The starting design was an antibody Fv that sat against a mostly helical face of its target, a Dabb family protein from Sphingomonadaceae. All structures here were modeled, so every effect on binding is a prediction rather than a measurement.

Target sequence: MFVHIFAFKWKDAATAAHVDAAVRAVVAFRGVVDGLSDVFIGSNVSDNAPEYTTTAAMMFASRQAYDAYVVHPAHVALLDWLVPLIDPIELDFEAVIQDA

Starting design: VH: QVQLVQSGAEVKKPGSSVKVSCKASGGSIKIGSISWVRQAPGQGLEWMGWIFPKADLTNYAQKFQGRVIITADESSNTAYMELNSLKSEDTAVYYCAKLVINVDRRRRGGYFFTLKIWGQGTMVTVSS VL: DIVLTQTPLSLPVSLGDQASISCRSSQSLLDSNGNSNLHWYLQKPGQSPKLLIYKVSNRESGVPDRFSGSGSGTDFTLKISRVEAEDLGVYFCSQSDPDYRYTFGAGTKLELK

Structure prediction before any mutation:
């Protein structure tokens, strides 16, 4: 399982409508993006790094599913407007899974 | 597949304004952004500003702040750059360039924008 | 503002020579992901600039492997292993900041001896 974690600082030009649109777009990836099993996105409630106000985790069946998501039309459509409004960080990893 | 076609050459007097158009074909002007870059004769490239139409954002280089207006019209699929209070040192070729998302699956952090698609340039000559 | 200094400004070569062009930034170009936002463009006479290399070392589609980029932070190099006639023109380094604002080096003219 491949886990894609990200968080955003929103630039001054970003509005509440932009934040809402980004959250809705990310949630909507579930059911559209093959190999994406779970999406979690919400407000950062930590006192550590509080400037990263939107945080998310996306669970992919494999690294290959994540790689396909990277170029997916829905993801690219989001990035076209989102990227100039954010300073992001990403933390991605192959999950350590208990032996079956 | 996106192509950018700019309006024709212009000759202007000092103190006047110029408005250069940049029409997109094979794709929407709304996707990504349009930057404007100029090049004076025998000189290097100078970024002027950009517009991200879908985010309702513009950004101008400090040198041009207050003199440049960059707009986009979705209905005509055309971006515009207007430069006011022209001087002889504004004589240059003006390029529009589309900032295009690059996706490299072989690279960590995978997404970035580069100035990939350029218009043919518009010569603006400012002379008295 | 970030200043990009290119050396040399003129580089006379014979076809088949190796060519090397330097770009130095007045401040670090590292982003939060550890990548340097330094790009290389070629402008042939009478043409618009064309992207060759993005983020230091990544060749744009259709760019021959005789072009290579290297460097990090403040010091960057473009190399051409064997110069061909189609490689002649002016090479620009450029940087983009987190707001996609651009600056360009003054250019290096690659020309025949």
């Amino acid at each position: 399982m491949f886990v894609h974690i990200f968080a955003f600082k929103w630039k001054d030009a970003a509005t509440a409508a932009h934040v809402d649109a980004a959250v809705r777009a990310v949630v909507a990836f579930r059911g559209v993006v093959d190999g994406l099993s779970d999406v979690f996105i919400g407000s950062n409630v930590s006192d550590n790094a509080p400037e990263y106000t939107t945080t998310a985790a996306m669970m992919f069946a494999s690294r290959q599913a994540y790689d396909a998501y990277v170029v997916h039309p829905a993801h690219v459509a989001l990035l076209d407007w989102l990227v100039p409004l954010i300073d992001p960080i990403e933390l991605d990893f192959e999950a350590v899974i208990q032996d079956a | 597949q996106v192509q950018l076609v700019q309006s024709g050459a212009e000759v202007k007097k000092p103190g006047s304004s110029v408005k250069v158009s940049c029409k997109a074909s094979g794709g929407s002007i709304k996707i990504g952004s349009i930057s404007w870059v100029r090049q004076a004769p025998g000189q290097g490239l100078e970024w002027m500003g950009w517009i991200f139409p879908k985010a309702d954002l513009t950004n101008y280089a400090q040198k041009f702040q207050g003199r440049v207006i960059i707009t986009a019209d979705e209905s005509s699929n055309t971006a515009y750059m207007e430069l006011n209070s022209l001087k002889s040192e504004d004589t240059a070729v003006y390029y529009c360039a589309k900032l295009v998302i690059n996706v490299d699956r072989r690279r960590r952090g995978g997404y970035f924008f580069t100035l990939k698609i350029w218009g043919q340039g518009t010569m603006v000559t400012v002379s008295s | 503002d970030i200043v990009l200094t290119q050396t040399p400004l003129s580089l006379p070569v014979s076809l088949g020579d190796q060519a090397s062009i330097s770009c130095r930034s007045s401040q670090s170009l590292l982003d939060s992901n550890g990548n340097s936002n330094l790009h290389w463009y070629l402008q042939k006479p009478g043409q618009s600039p064309k992207l060759l290399i993005y983020k230091v070392s990544n060749r744009e589609s259709g760019v021959p492997d005789r072009f290579s980029g290297s460097g990090s932070g403040t010091d960057f190099t473009l190399k051409i292993s064997r110069v061909e006639a189609e490689d002649l023109g002016v090479y620009f380094c450029s940087q983009s900041d987190p707001d996609y604002r651009y600056t360009f080096g003054a250019g290096t003219k690659l020309e025949l001896k």

Numbering runs sequentially along each chain, and HC and LC mark the binder's heavy and light chains.

In CDR-H3, HC I101, V103, R105, Y111 and F113 covered the target's nonpolar V70, V71, L79 and V83. In CDR-H2, HC F52, K54, A55 and L57 met target A13, W81, P84 and L85, while HC I31 of CDR-H1 rested on target D80. From CDR-L3, LC Y100 touched target V83, and LC P98 and D99 engaged target K11.

## Candidate 1: CDR-H2 and CDR-H3

HC F52Y with HC R105K lowered predicted affinity. The phenylalanine had rested on target P84 and the arginine on target V71. Both substitutions were chemically conservative, yet the complex could no longer be modeled reliably, leaving the cause unclear.

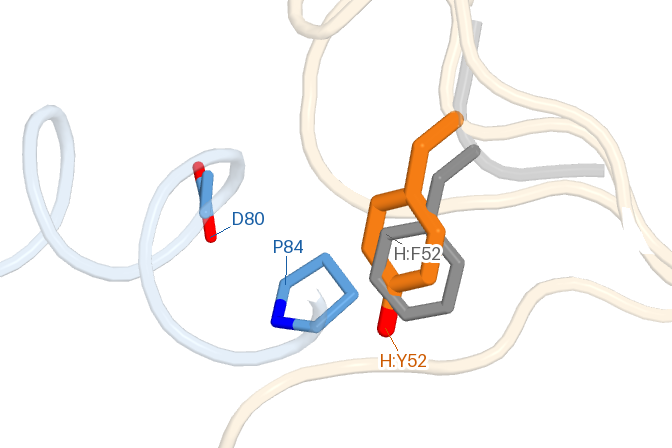
HC F52Y near target D80 and P84, with the old side chain gray, the new one orange and target residues blue. Only one of the repeated predictions is pictured each time, with dashes for its possible hydrogen bonds; a bond that most other predictions lack is treated as absent in the text.

## Candidate 2: CDR-H2 and CDR-H3

Predicted binding was weaker with HC A55Q and HC R108K. The alanine had fitted against target L85, whereas the arginine had no lasting contact. Glutamine may have been too large or polar beside the leucine, but no dependable pose emerged to check this.

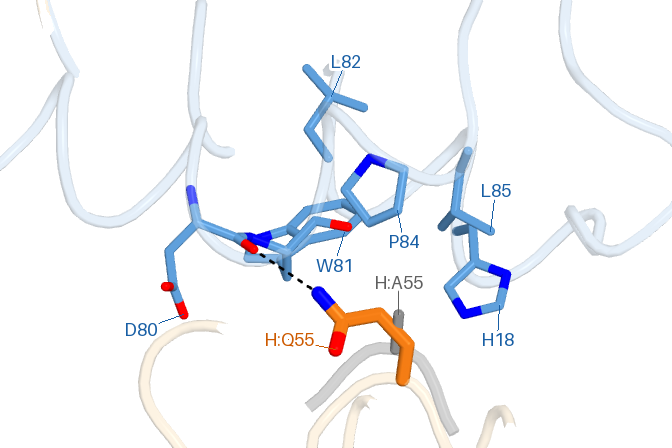
HC A55Q among target H18, W81, P84 and L85.

## Candidate 3: CDR-H2

With HC F52G alone, predicted affinity fell. Glycine removed the ring that had lain on target P84, and the binder's placement became uncertain. Aromatic faces pack well against proline, so this contact probably helped anchor the loop.

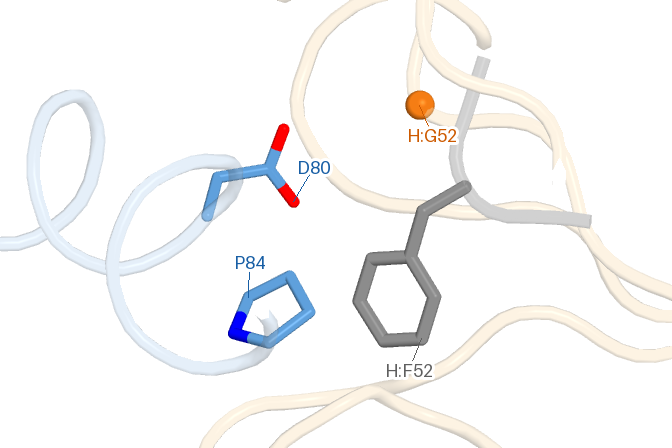
HC F52G beside target D80 and P84.

## Candidate 4: CDR-H3

HC I101V and HC R105S left predicted affinity about level. The shorter valine touched target V76 instead of L79. Serine gave up the arginine's contact with target V71, but met target D67 and formed a backbone hydrogen bond with target R63. Gains and losses may have balanced, and the starting design remained the incumbent, the best so far.

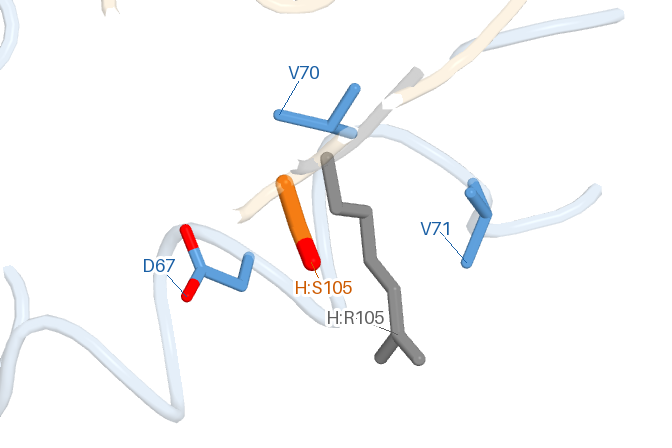
HC R105S near target D67, V70 and V71.

## Candidate 5: CDR-H1 and CDR-H2

Combining HC G32H and HC K54L gave weaker predicted binding. The glycine had grazed target D80, and the lysine had lain against target W81. Histidine might have crowded the helix, or leucine suited the tryptophan less well, but the model was too uncertain to say.

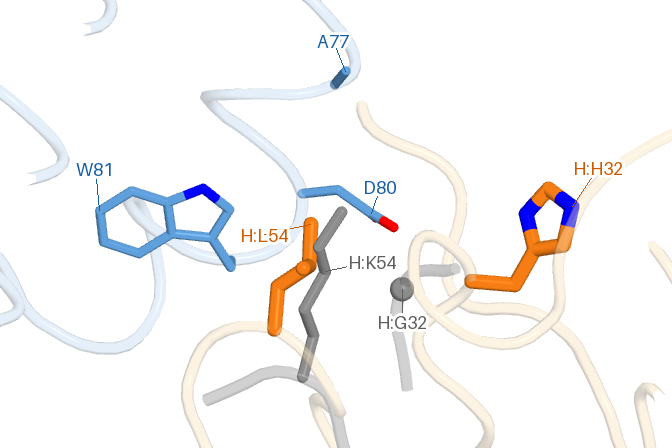
HC K54L and HC G32H by target A77, D80 and W81.

## Candidate 6: CDR-H3

Under HC I101L and HC R105A, predicted affinity rose, making this the incumbent. Leucine kept the isoleucine's contact with target L79 and also reached target V76. Alanine settled against target D67 and V70 rather than V71. Elsewhere, HC L57 left target P84 and HC V103 left target V70. A better nonpolar fit along the helices was plausible, though neither substitution could be credited alone.

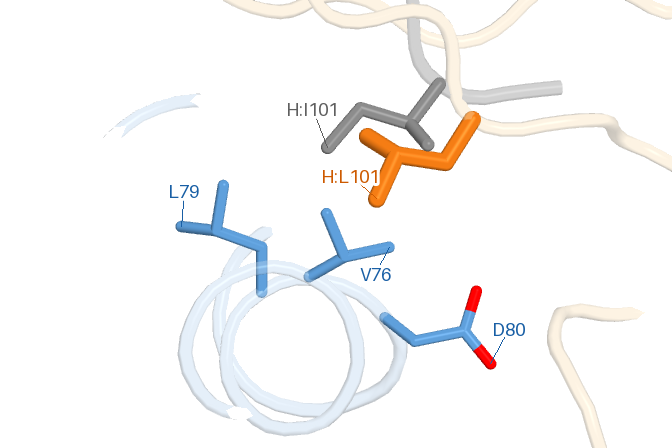
HC I101L with target V76, L79 and D80.

## Candidate 7: CDR-H3

HC F113K weakened predicted binding. Phenylalanine had packed against target D80 and V83, while lysine only brushed those residues and target L79. It made no salt bridge despite the nearby aspartate, and a new backbone hydrogen bond between HC A105 and target R63 did not compensate. This site apparently needed a broad nonpolar surface more than a complementary charge.

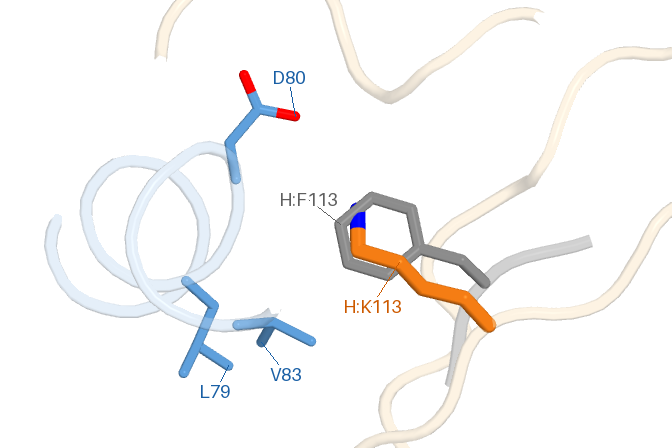
HC F113K facing target L79, D80 and V83.

## Candidate 8: CDR-H3 and CDR-L3

HC G109S plus LC Y100Q made little difference to predicted affinity, and the incumbent stayed. Serine lost the glycine's faint contact with target E90, and glutamine merely skimmed target V83, where tyrosine had packed. Both contacts therefore looked peripheral.

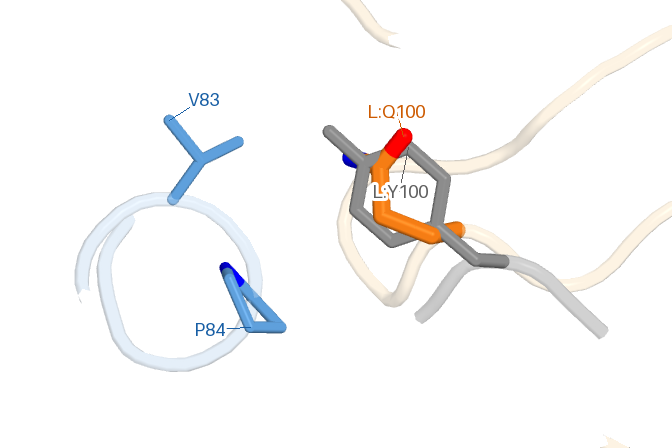
LC Y100Q next to target V83 and P84.

## Candidate 9: CDR-H2 and CDR-H3

When HC F52Y was paired with HC G109A, predicted affinity fell. Tyrosine still covered target P84, but alanine lost the glancing contact with target E90, and HC V103 came off target V71. Either the added hydroxyl or a less flexible CDR-H3 could have shifted the fit.

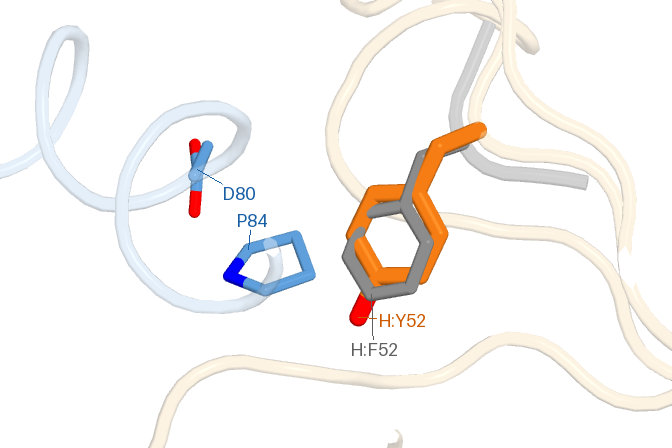
HC F52Y alongside target D80 and P84.

## Candidate 10: CDR-H2 and CDR-L3

HC L57V and LC P98K produced stronger predicted binding and were carried forward. Leucine had touched target A13 and L85, and valine kept only L85. Lysine preserved the backbone hydrogen bond to target K11 while bringing two positive charges close together. These contacts did not explain the gain.

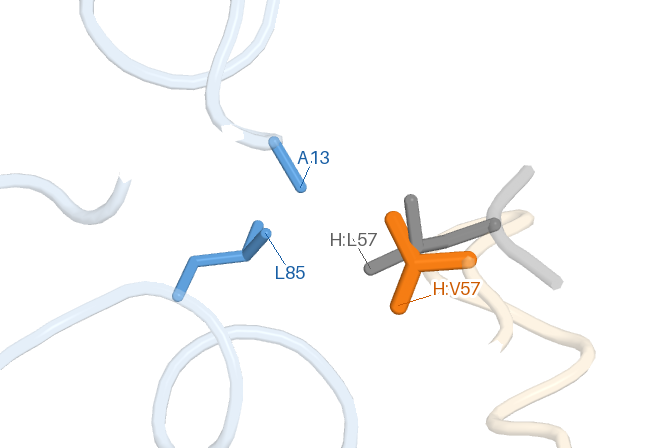
HC L57V near target A13 and L85.

## Candidate 11: CDR-H1 and CDR-H3

Predicted affinity dropped with HC I31Y and HC G109K. Tyrosine pressed against target D80, which isoleucine by then hardly reached. Lysine found no steady partner, not even the acidic target E90 that glycine had skimmed. More contact with an aspartate was seemingly no benefit in itself, although either substitution could have caused the drop.

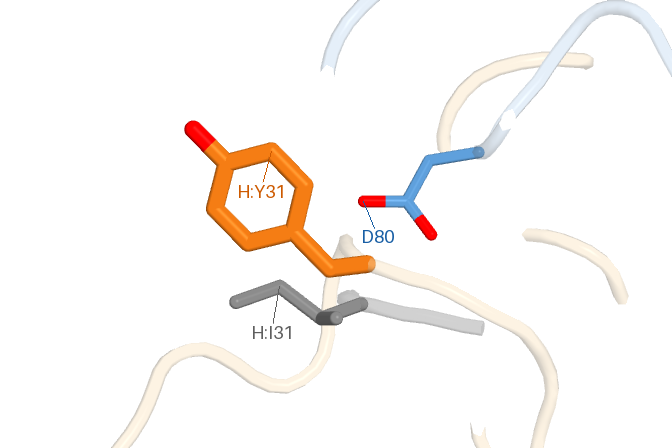
HC I31Y beside target D80.

## Candidate 12: CDR-L3

LC K98Q together with LC D99W made predicted binding much weaker. Both original residues had held target K11, the lysine through a backbone hydrogen bond and the aspartate through a salt bridge. The candidate had no trustworthy pose. Replacing the acid with a bulky, neutral tryptophan was the likelier cause, though it was not tested separately.

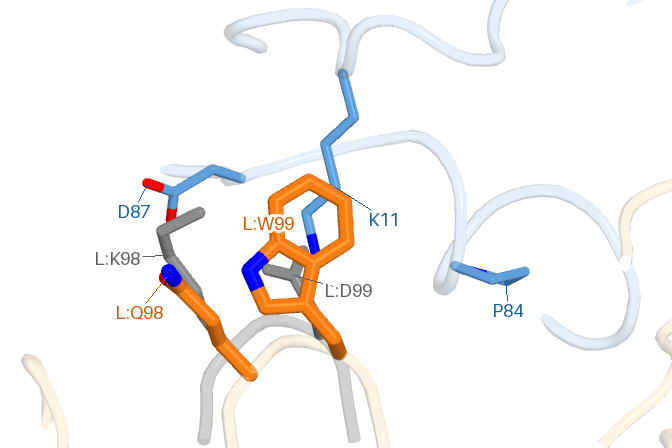
LC K98Q and LC D99W around target K11, P84 and D87.

## Candidate 13: CDR-H3 and CDR-L3

With HC L101V and LC Y100F, predicted binding was weaker. Valine retained target L79 but lost target V76. Phenylalanine kept target V83 and added P84, while HC V57 slipped off target L85. Valine's shorter reach may have mattered, but the paired substitution prevented a firm conclusion.

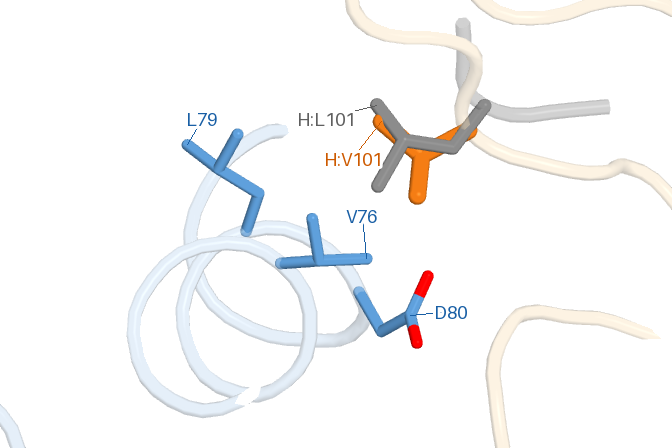
HC L101V with target V76, L79 and D80.

## Candidate 14: CDR-H1

HC S33G raised predicted affinity sharply and became the incumbent. Neither serine nor glycine made steady contact with the target, but CDR-H3 rearranged. HC R107 gained target Y66 and V70, and HC Y111 gained target V70 while leaving V83. HC A105 released target D67 and V70. Removing the serine side chain may have given the neighboring loops room or flexibility to seat better.

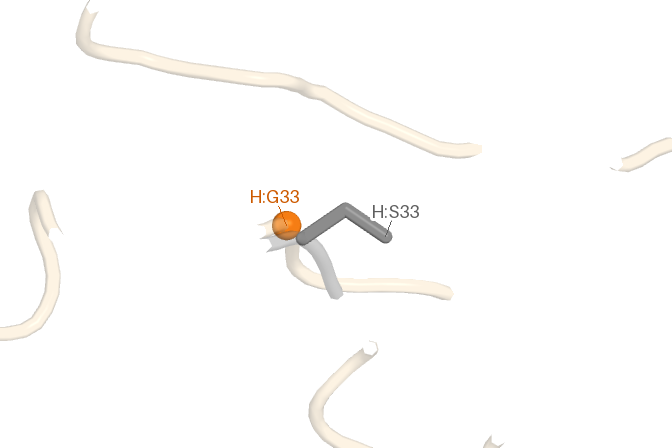
HC S33G, with no target residue close enough to be drawn.

## Candidate 15: CDR-H3

After HC L101N, predicted affinity fell steeply. Asparagine traded the leucine's packing on target L79 for a hydrogen bond to target D80. HC G32 lost its own backbone bond to that aspartate, and HC R107 left target Y66 and V70. New contacts from HC W50 to target P84 and HC Y111 to target V83 did not make up the loss. A polar amide apparently could not replace leucine on this hydrophobic patch.

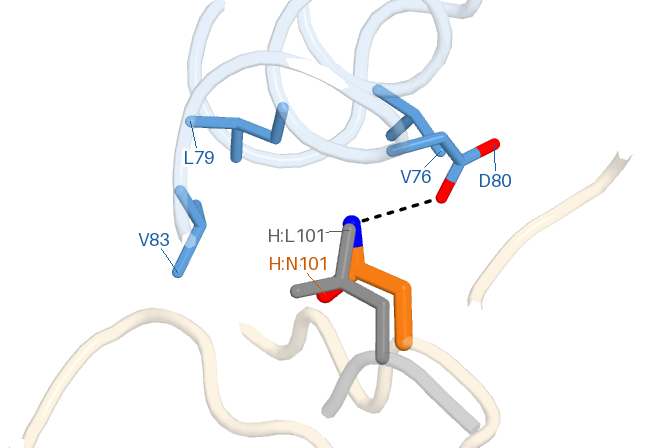
HC L101N among target V76, L79, D80 and V83.

## Candidate 16: CDR-H2

HC F52Y with HC V57Y left predicted binding far weaker. HC Y52 stayed on target P84, and HC Y57 added P84 to the valine's contacts with target A13 and L85. In CDR-H3, HC L101 gained target V76, and HC Y111 gained target V83 and a hydrogen bond to E90. However, HC R107 and Y111 both lost target V70, and the arginine also lost target Y66. Extra bulk in CDR-H2 may have tilted the binder away from that patch.

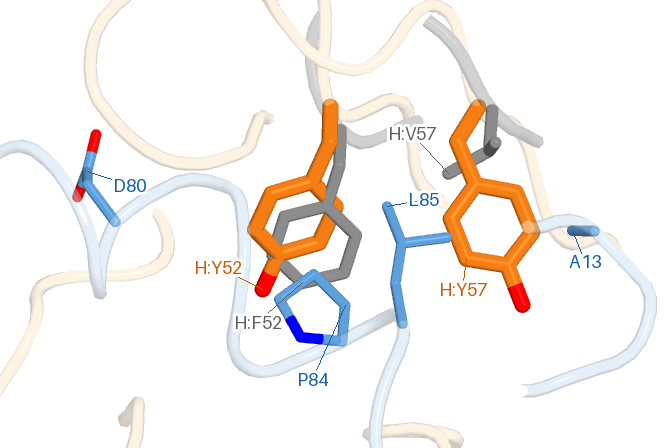
HC V57Y and HC F52Y against target A13, D80, P84 and L85.

## What the predictions favored

Candidate 14 was the best overall, carrying HC S33G, L57V, I101L and R105A with LC P98K. Its interface was modeled confidently, and its predicted binding was far stronger than the starting design's.

Final design: VH: QVQLVQSGAEVKKPGSSVKVSCKASGGSIKIGGISWVRQAPGQGLEWMGWIFPKADVTNYAQKFQGRVIITADESSNTAYMELNSLKSEDTAVYYCAKLVLNVDARRRGGYFFTLKIWGQGTMVTVSS VL: DIVLTQTPLSLPVSLGDQASISCRSSQSLLDSNGNSNLHWYLQKPGQSPKLLIYKVSNRESGVPDRFSGSGSGTDFTLKISRVEAEDLGVYFCSQSDKDYRYTFGAGTKLELK

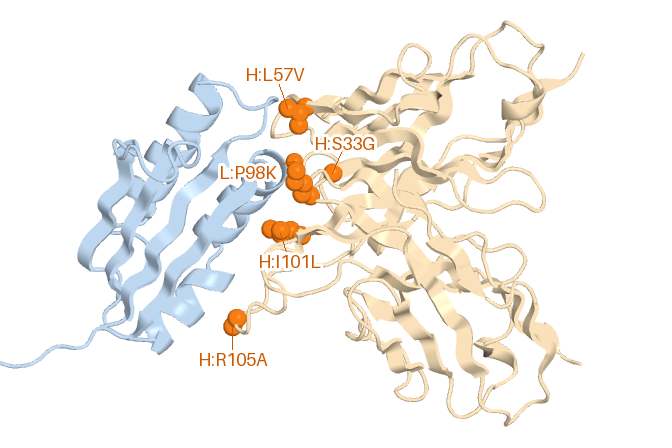
The whole final complex, with the target pale blue, the binder pale orange and side chains that differ from the start as orange spheres.

The predictions favored nonpolar cover for the target's helices: leucine at HC 101 on L79, and phenylalanine at HC 113 on V83 and HC 52 on P84. HC V103 and Y111 extended that cover over target V70, with small HC A55 and V57 at target L85 and HC K54 along target W81. Glycine at HC 33 appeared to help indirectly, letting HC R107 lie on target Y66 and V70.

The favored design also paired charges, HC R107 with target E90 and D92 and LC D99 with target K11, and used the HC G32 backbone to bond target D80. The predictions argued against polar or charged replacements at HC 101 and 113, and against removing the ring at HC 52. Less certainly, since these came only in pairs, they disfavored tyrosine at HC 52, added bulk at HC 32, 55 or 57, and loss of the acid at LC 99.